Target, a bacterial DUF6948 domain-containing protein: MIGKTCIIRTNSAGVFLGTVKERKGKEVLLTDARRIWYWDGAATLSQLANEGTSKPGNCKFPAPVAEVLLTEAIEIIPATEAAIASIAAVPAWKK

Starting design, a 93-residue helical minibinder: SMRRREIERIVDEAVEEVEEYYPNQPWLLQDAMSRFINRLLEVIDEEEKAKVDDLLDDFIEKMMELEGRGLSPDEFYRHLMEFIRKVREALLA

Folding the sequences together gives this model.
Amino acid sequence: MIGKTCIIRTNSAGVFLGTVKERKGKEVLLTDARRIWYWDGAATLSQLANEGTSKPGNCKFPAPVAEVLLTEAIEIIPATEAAIASIAAVPAWKK
Amino acid sequence: SMRRREIERIVDEAVEEVEEYYPNQPWLLQDAMSRFINRLLEVIDEEEKAKVDDLLDDFIEKMMELEGRGLSPDEFYRHLMEFIRKVREALLA
């Protein structure tokens, strides 16, 4: 997992895409982390991690942050190269 | 109409799903929200889609405001239910 880009589901802090820098227990330190508020063009997070989105314009993902420490990760799903490229095409949500 | 009844069914099922997951499985609330919106998008027209998109943007703005203070499952649940209510009003009022 270390050095891989993954989708992370947390118990109560939401869903992120990021590069895993560190893991300890349920804690995951991500770099270049991007919050995933709403996704279209994939039925599940597993599909999003495997295939990306067929509708990047409909997704709501804010701009990345340099680092985030997630304190209660419950799923860590490595993303494929294709999924990473697809998600990168999602415009940054901003107000 | 059949479309109106389908929208009503989608809203009702979303409420049921959210109530099933909260409070014991709060990590599934985002899946419920995405499913709700994605099911609506299959049956609503472009004008209605714009209304839903505006409401979704408002919801995300609120979540981003709360993020810095440690967004709790209770806060996410309350705002998600309010979002669903507003969508219901916009589409079915």

The site comprised target strand residues, including R9, V15 and I74, and loops bearing W37, Y38, W39, K60, W93 and K95. Binder helix 2 lay against target R9, Y38 and W39, while helix 3 covered target W37 and offered carboxylates to R35, K60 and K95. All structures and outcomes here were computed, not measured in a laboratory. Each variant was compared with the reference, the best design up to that point, and mutated positions always belong to the binder.

## Variant 1

In S34→N + I37→V + F76→Y, the original S34 touched target Y38 and W39, I37 leaned on Y38, and F76 grazed target W37. The variant was expected to bind about as well as the reference. N34 and V37 preserved their contacts, including a hydrogen bond from position 34 to the target W39 backbone, and Y76 reached target A13. The starting design remained the reference.

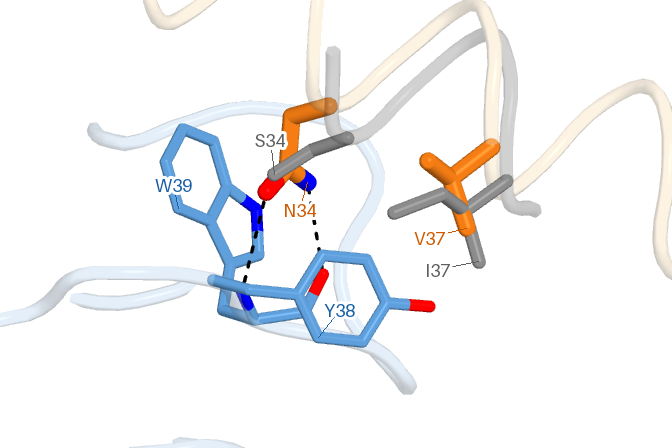
S34→N and I37→V, with old side chains gray, new ones orange, and target Y38 and W39 blue. Each close-up shows one of several predicted models, with close polar atoms joined by dashes; the text follows the consensus of the predictions, so the two can differ.

## Variant 2

L56→A + I60→M + E61→P replaced two aliphatic residues lying across target W37, Y38, K60 and W93, and a glutamate paired with target K95. Predicted affinity stood far below that of the reference. No reliable binding arrangement emerged. Alanine removes hydrophobic surface and proline interrupts helical hydrogen bonding, so either could have undermined helix 3.

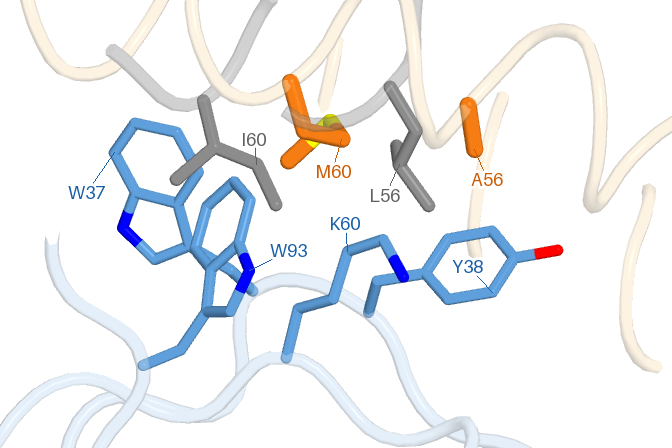
I60→M and L56→A with target W37, Y38, K60 and W93.

## Variant 3

D31→N + D53→E + D58→H altered the salt-bridge partners of target R9, K60 and K95, respectively. In a word, the prediction was worse, and by a wide margin. E53 kept its bridge, N31 made a neutral hydrogen bond to target R9, and H58 had no stable partner. Losing two charge pairs on this basic surface was a plausible cause.

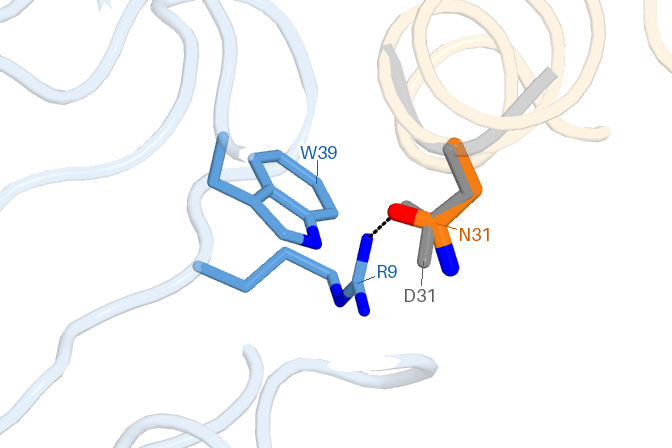
D31→N with target R9 and W39.

## Variant 4

Before P26→I + L41→V + I60→L, P26 skimmed target N11, L41 skimmed target Y38 and D40, and I60 nestled among target W37, K60 and W93. One would expect this variant to bind much more weakly than the reference. L60 kept the same partners and I26 met target S12, but binder Q30 and S34 each lost a hydrogen bond to the target backbone. Replacing the proline near the start of helix 2 may have shifted that helix.

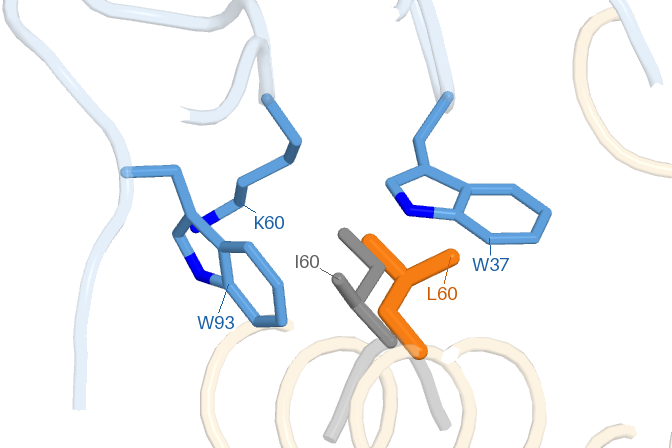
I60→L with target W37, K60 and W93.

## Variant 5

W27→D + E61→D + L71→S changed a tryptophan against target R9, N11 and I74, the glutamate paired with target K95, and a leucine on target W37. The variant was expected to fall short of the reference. D27 kept a backbone hydrogen bond to target R9 but lost the one to N11, S71 disengaged, and neither D61 nor binder D58 bridged to target K95. Less hydrophobic cover and weaker charge pairing probably both mattered.

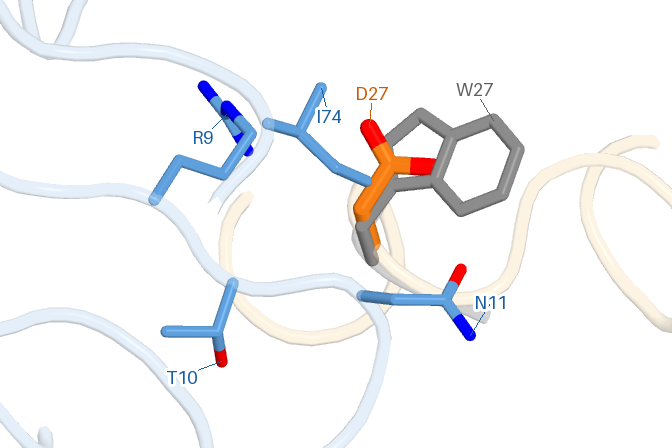
W27→D with target R9, T10, N11 and I74.

## Variant 6

S34→N + M64→E + P73→A involved the serine beside target Y38 and W39, a methionine on target W37 and P62, and a proline on target S12. Predicted affinity stood above that of the reference. E64 still lay against target W37, now adding a hydrogen bond to it and a salt bridge to R35. N34 conserved the serine's contacts, while A73 largely withdrew. Glutamate plausibly suited an indole beside an arginine, although its contribution was not isolated. All three mutations entered the new reference.

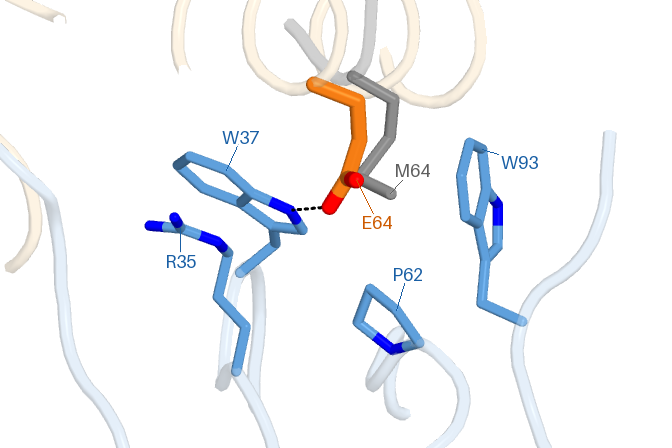
M64→E with target R35, W37, P62 and W93.

## Variant 7

In L28→E + N34→L + M63→V, L28 had brushed target R9, N34 had hydrogen-bonded to the target W39 backbone, and M63 had rested on target W37. The prediction was, in short, much worse. V63 retained its contact and E28 found none. L34 still touched target Y38 and W39, but leucine's side chain cannot hydrogen-bond, which may explain part of the decline.

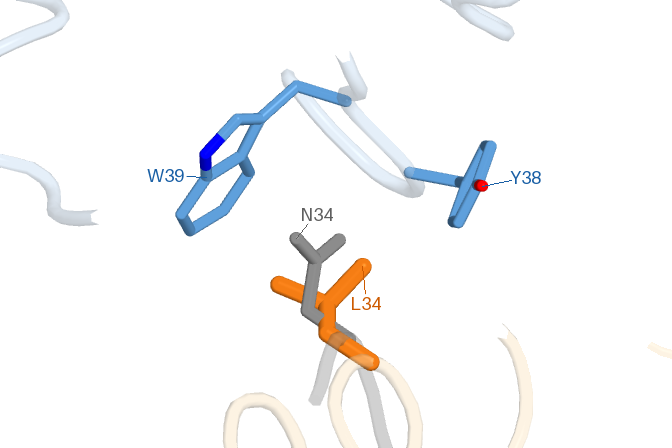
N34→L with target Y38 and W39.

## Variant 8

Q30→V + L41→W + F76→Y exchanged a glutamine hydrogen-bonded to the backbone of target V15, I36 and W37, along with two residues at the fringe of the interface. One would expect the variant to bind more tightly than the reference. V30 fitted against target A13, V15 and W39, W41 hydrogen-bonded to target Y38, and Y76 contacted target A13. Nonpolar packing apparently compensated for the glutamine's hydrogen bonds. F76→Y had also appeared in the neutral variant 1, so its own value was uncertain. This variant became the reference.

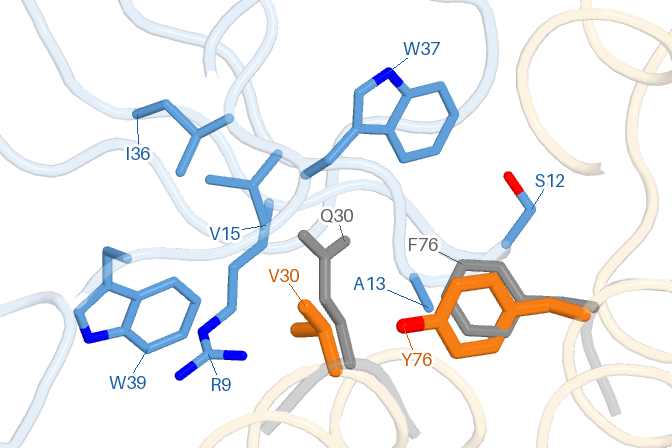
Q30→V and F76→Y with target R9, S12, A13, V15, I36, W37 and W39.

## Variant 9

D57→E + E61→D + E64→L affected carboxylates that engaged target K60 and W93, K95, and W37, respectively. The variant was expected to fall far short of the reference. E57 and D61 kept their salt bridges, but the hydrogen bonds to both target tryptophans disappeared, as did the bridge from binder D58 to target K95. Side-chain length and polarity therefore seemed to matter alongside charge.

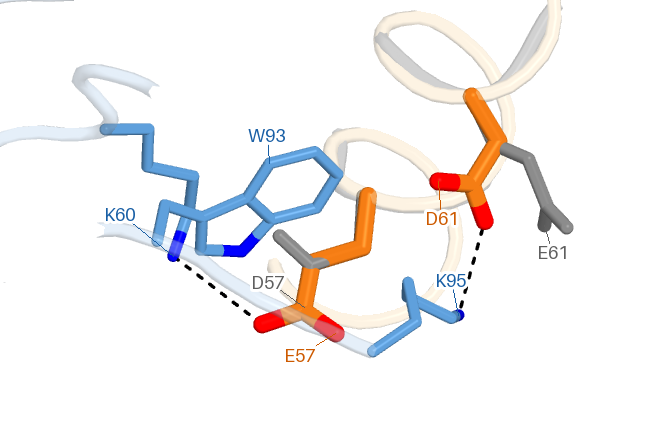
D57→E and E61→D with target K60, W93 and K95.

## Variant 10

Before P26→F + N38→F + D53→E, P26 lightly touched target N11 and A13, N38 hydrogen-bonded to target Y38, and D53 paired with target K60. Modelled affinity stood well below that of the reference. E53 kept its pairing and both phenylalanines gained neighbours, yet target Y38 lost its hydrogen bonds to binder positions 38 and 41, and binder V30 left target A13 and V15. The added bulk may have displaced helix 2.

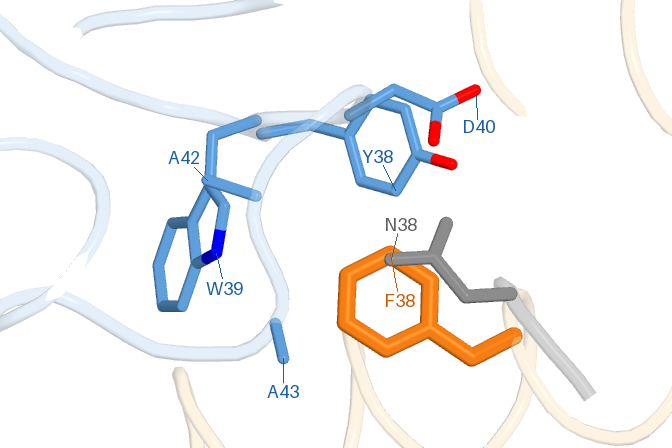
N38→F with target Y38, W39, D40, A42 and A43.

## Variant 11

Of the residues replaced in N24→T + W41→M + A93→S, only W41 had a persistent contact, its hydrogen bond to target Y38. The prediction could be summed up as neutral. None of the new residues engaged the target, suggesting that this bond was dispensable and that V30 may have mattered more in variant 8. The reference was unchanged.

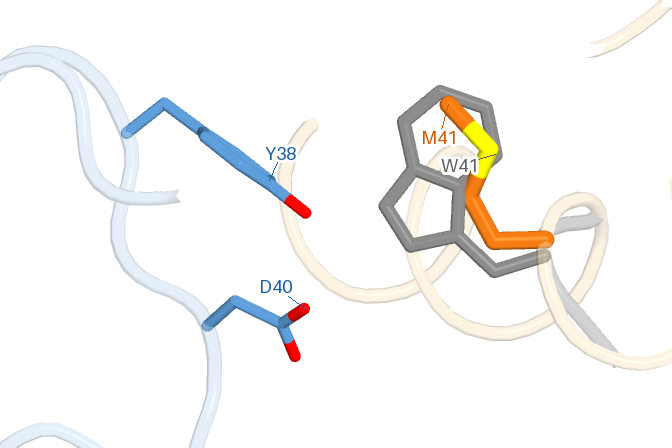
W41→M with target Y38 and D40.

## Variant 12

D53→E + D58→Q + I60→V changed the aspartates paired with target K60 and K95 and the isoleucine among target W37, K60 and W93. One would expect binding about as tight as that of the reference, which was retained. E53 and V60 kept their partners, whereas Q58 lost its bridge. That bridge thus appeared expendable, pointing to D31→N as the likelier liability in variant 3.

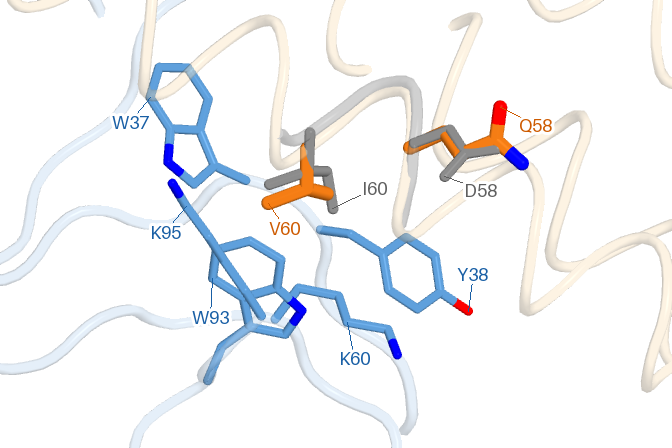
I60→V and D58→Q with target W37, Y38, K60, W93 and K95.

## Variant 13

D31→S + N34→K + E61→Q replaced the partners of target R9, the W39 backbone and K95. The variant was expected to bind far less well than the reference. It could not be placed on the target with confidence. Removing two acids and adding a lysine probably worked against the site's positive charge.

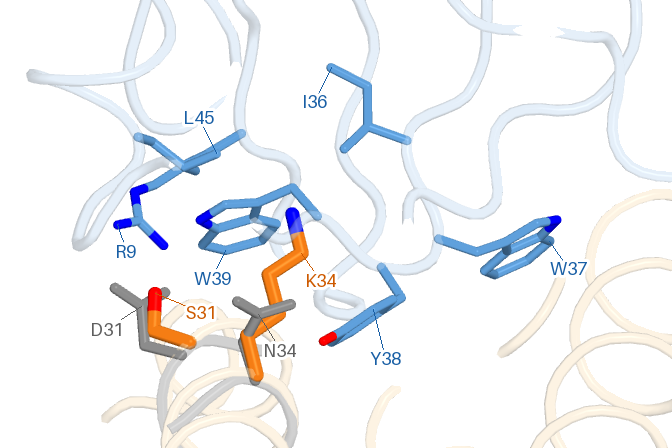
N34→K and D31→S, with the variant laid onto the reference pose, beside target R9, I36, W37, Y38, W39 and L45.

## Variant 14

P26→L + L28→F + D53→Y altered two residues just touching target N11, A13 and R9, and an aspartate bridged to target K60. Predicted affinity lay far below that of the reference. L26 met target S12, F28 made no lasting contact, and Y53 traded the salt bridge for packing and a hydrogen bond to target N58. Binder V30 also left target A13 and V15. Both the lost charge and the lost proline were plausible causes.

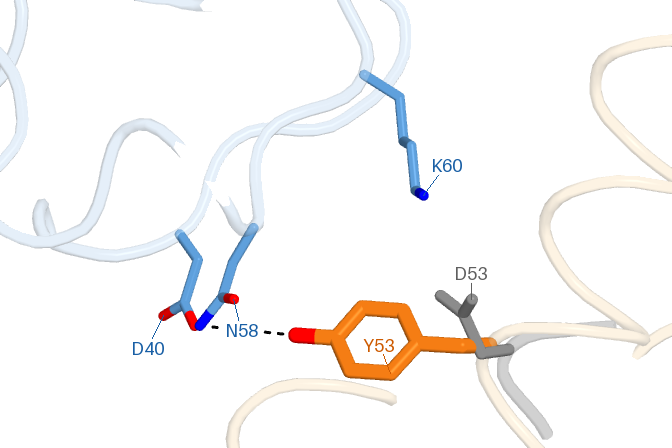
D53→Y with target D40, N58 and K60.

## Variant 15

In W27→F + L56→P + E64→R, the original residues contacted target R9 and I74, Y38 and K60, and W37 and W93, respectively. Put briefly, the prediction was much worse. F27 stayed engaged, P56 lost contact, and R64 hydrogen-bonded to the target W93 backbone instead of W37. A proline within helix 3 and a charge reversal near target R35 were the likeliest liabilities.

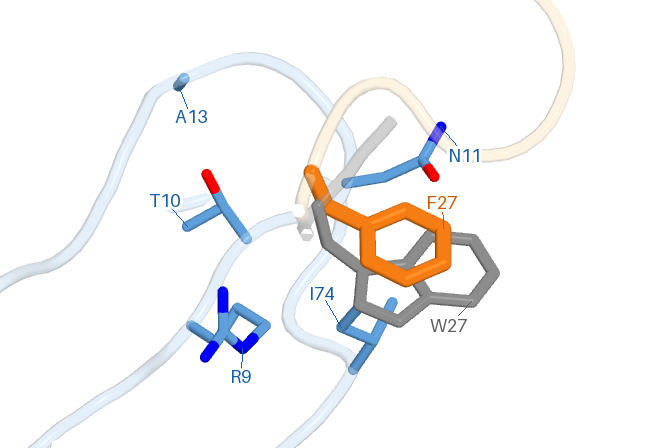
W27→F with target R9, T10, N11, A13 and I74.

## Variant 16

Before L29→F + W41→Q + M63→I, L29 grazed target A13, W41 hydrogen-bonded to target Y38, and M63 lay on target W37. One would expect much weaker binding than for the reference. F29 and Q41 made little or no contact. I63 stayed on target W37, but binder E64 lost its hydrogen bond there, and V30 slipped off target A13 and V15. As in variant 7, a β-branched residue at 63 may have fitted poorly, though the contacts did not settle the cause.

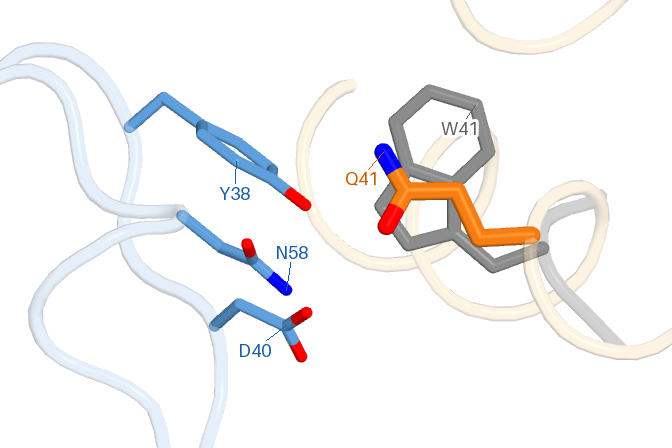
W41→Q with target Y38, D40 and N58.

## Variant 17

L28→E + D57→M + Y76→N replaced a leucine near target R9, an aspartate bonded to target K60 and W93, and a tyrosine on target A13. The variant was expected to trail the reference considerably. E28 had no steady partner, and M57 touched target W93, K94 and K95 without either polar bond. N76 hydrogen-bonded to the target S12 backbone, while binder V30 lost its packing. Both helices thus appeared less well anchored.

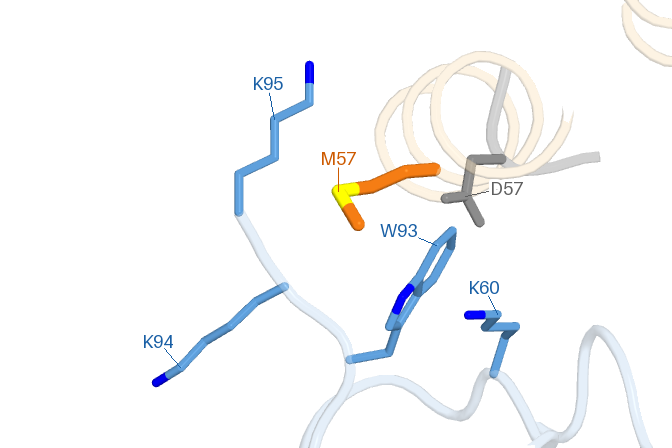
D57→M with target K60, W93, K94 and K95.

## What the target favored

The best design by prediction was variant 8, which differed from the start by Q30→V + S34→N + L41→W + M64→E + P73→A + F76→Y.

Final sequence: SMRRREIERIVDEAVEEVEEYYPNQPWLLVDAMNRFINRLWEVIDEEEKAKVDDLLDDFIEKMEELEGRGLSADEYYRHLMEFIRKVREALLA

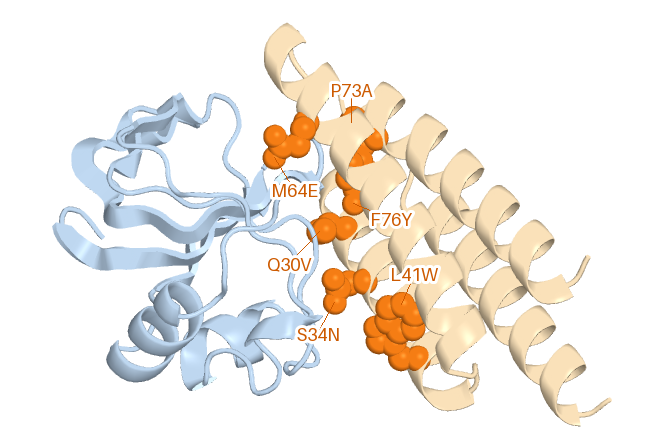
The final complex, with the target pale blue, the binder pale orange, and side chains differing from the start as orange spheres.

Because mutations came in groups, the preferences at single positions remained inferences. On binder helix 2, the predictions favored W27 against target I74, an acid at 31 for target R9, and a compact hydrophobic residue at 30 against target A13, V15 and W39. They also favored small hydrogen-bonding side chains at 34 and 38, facing the target W39 backbone and Y38.

On helix 3, they favored nonpolar L56, I60 or V60, and M63 over the target's aromatic loop residues. Around these lay carboxylates: D53 or E53 and D57 for target K60, E61 for K95, E64 for W37, and E67 for R35. Binder positions 41 and 58 tolerated some change.

The predictions argued against removing several acids, adding positive charge, placing proline within helix 3, or replacing binder P26 with a large hydrophobic residue. Extra contacts alone did not improve predicted binding when the packing at position 30 or the established polar bonds were lost.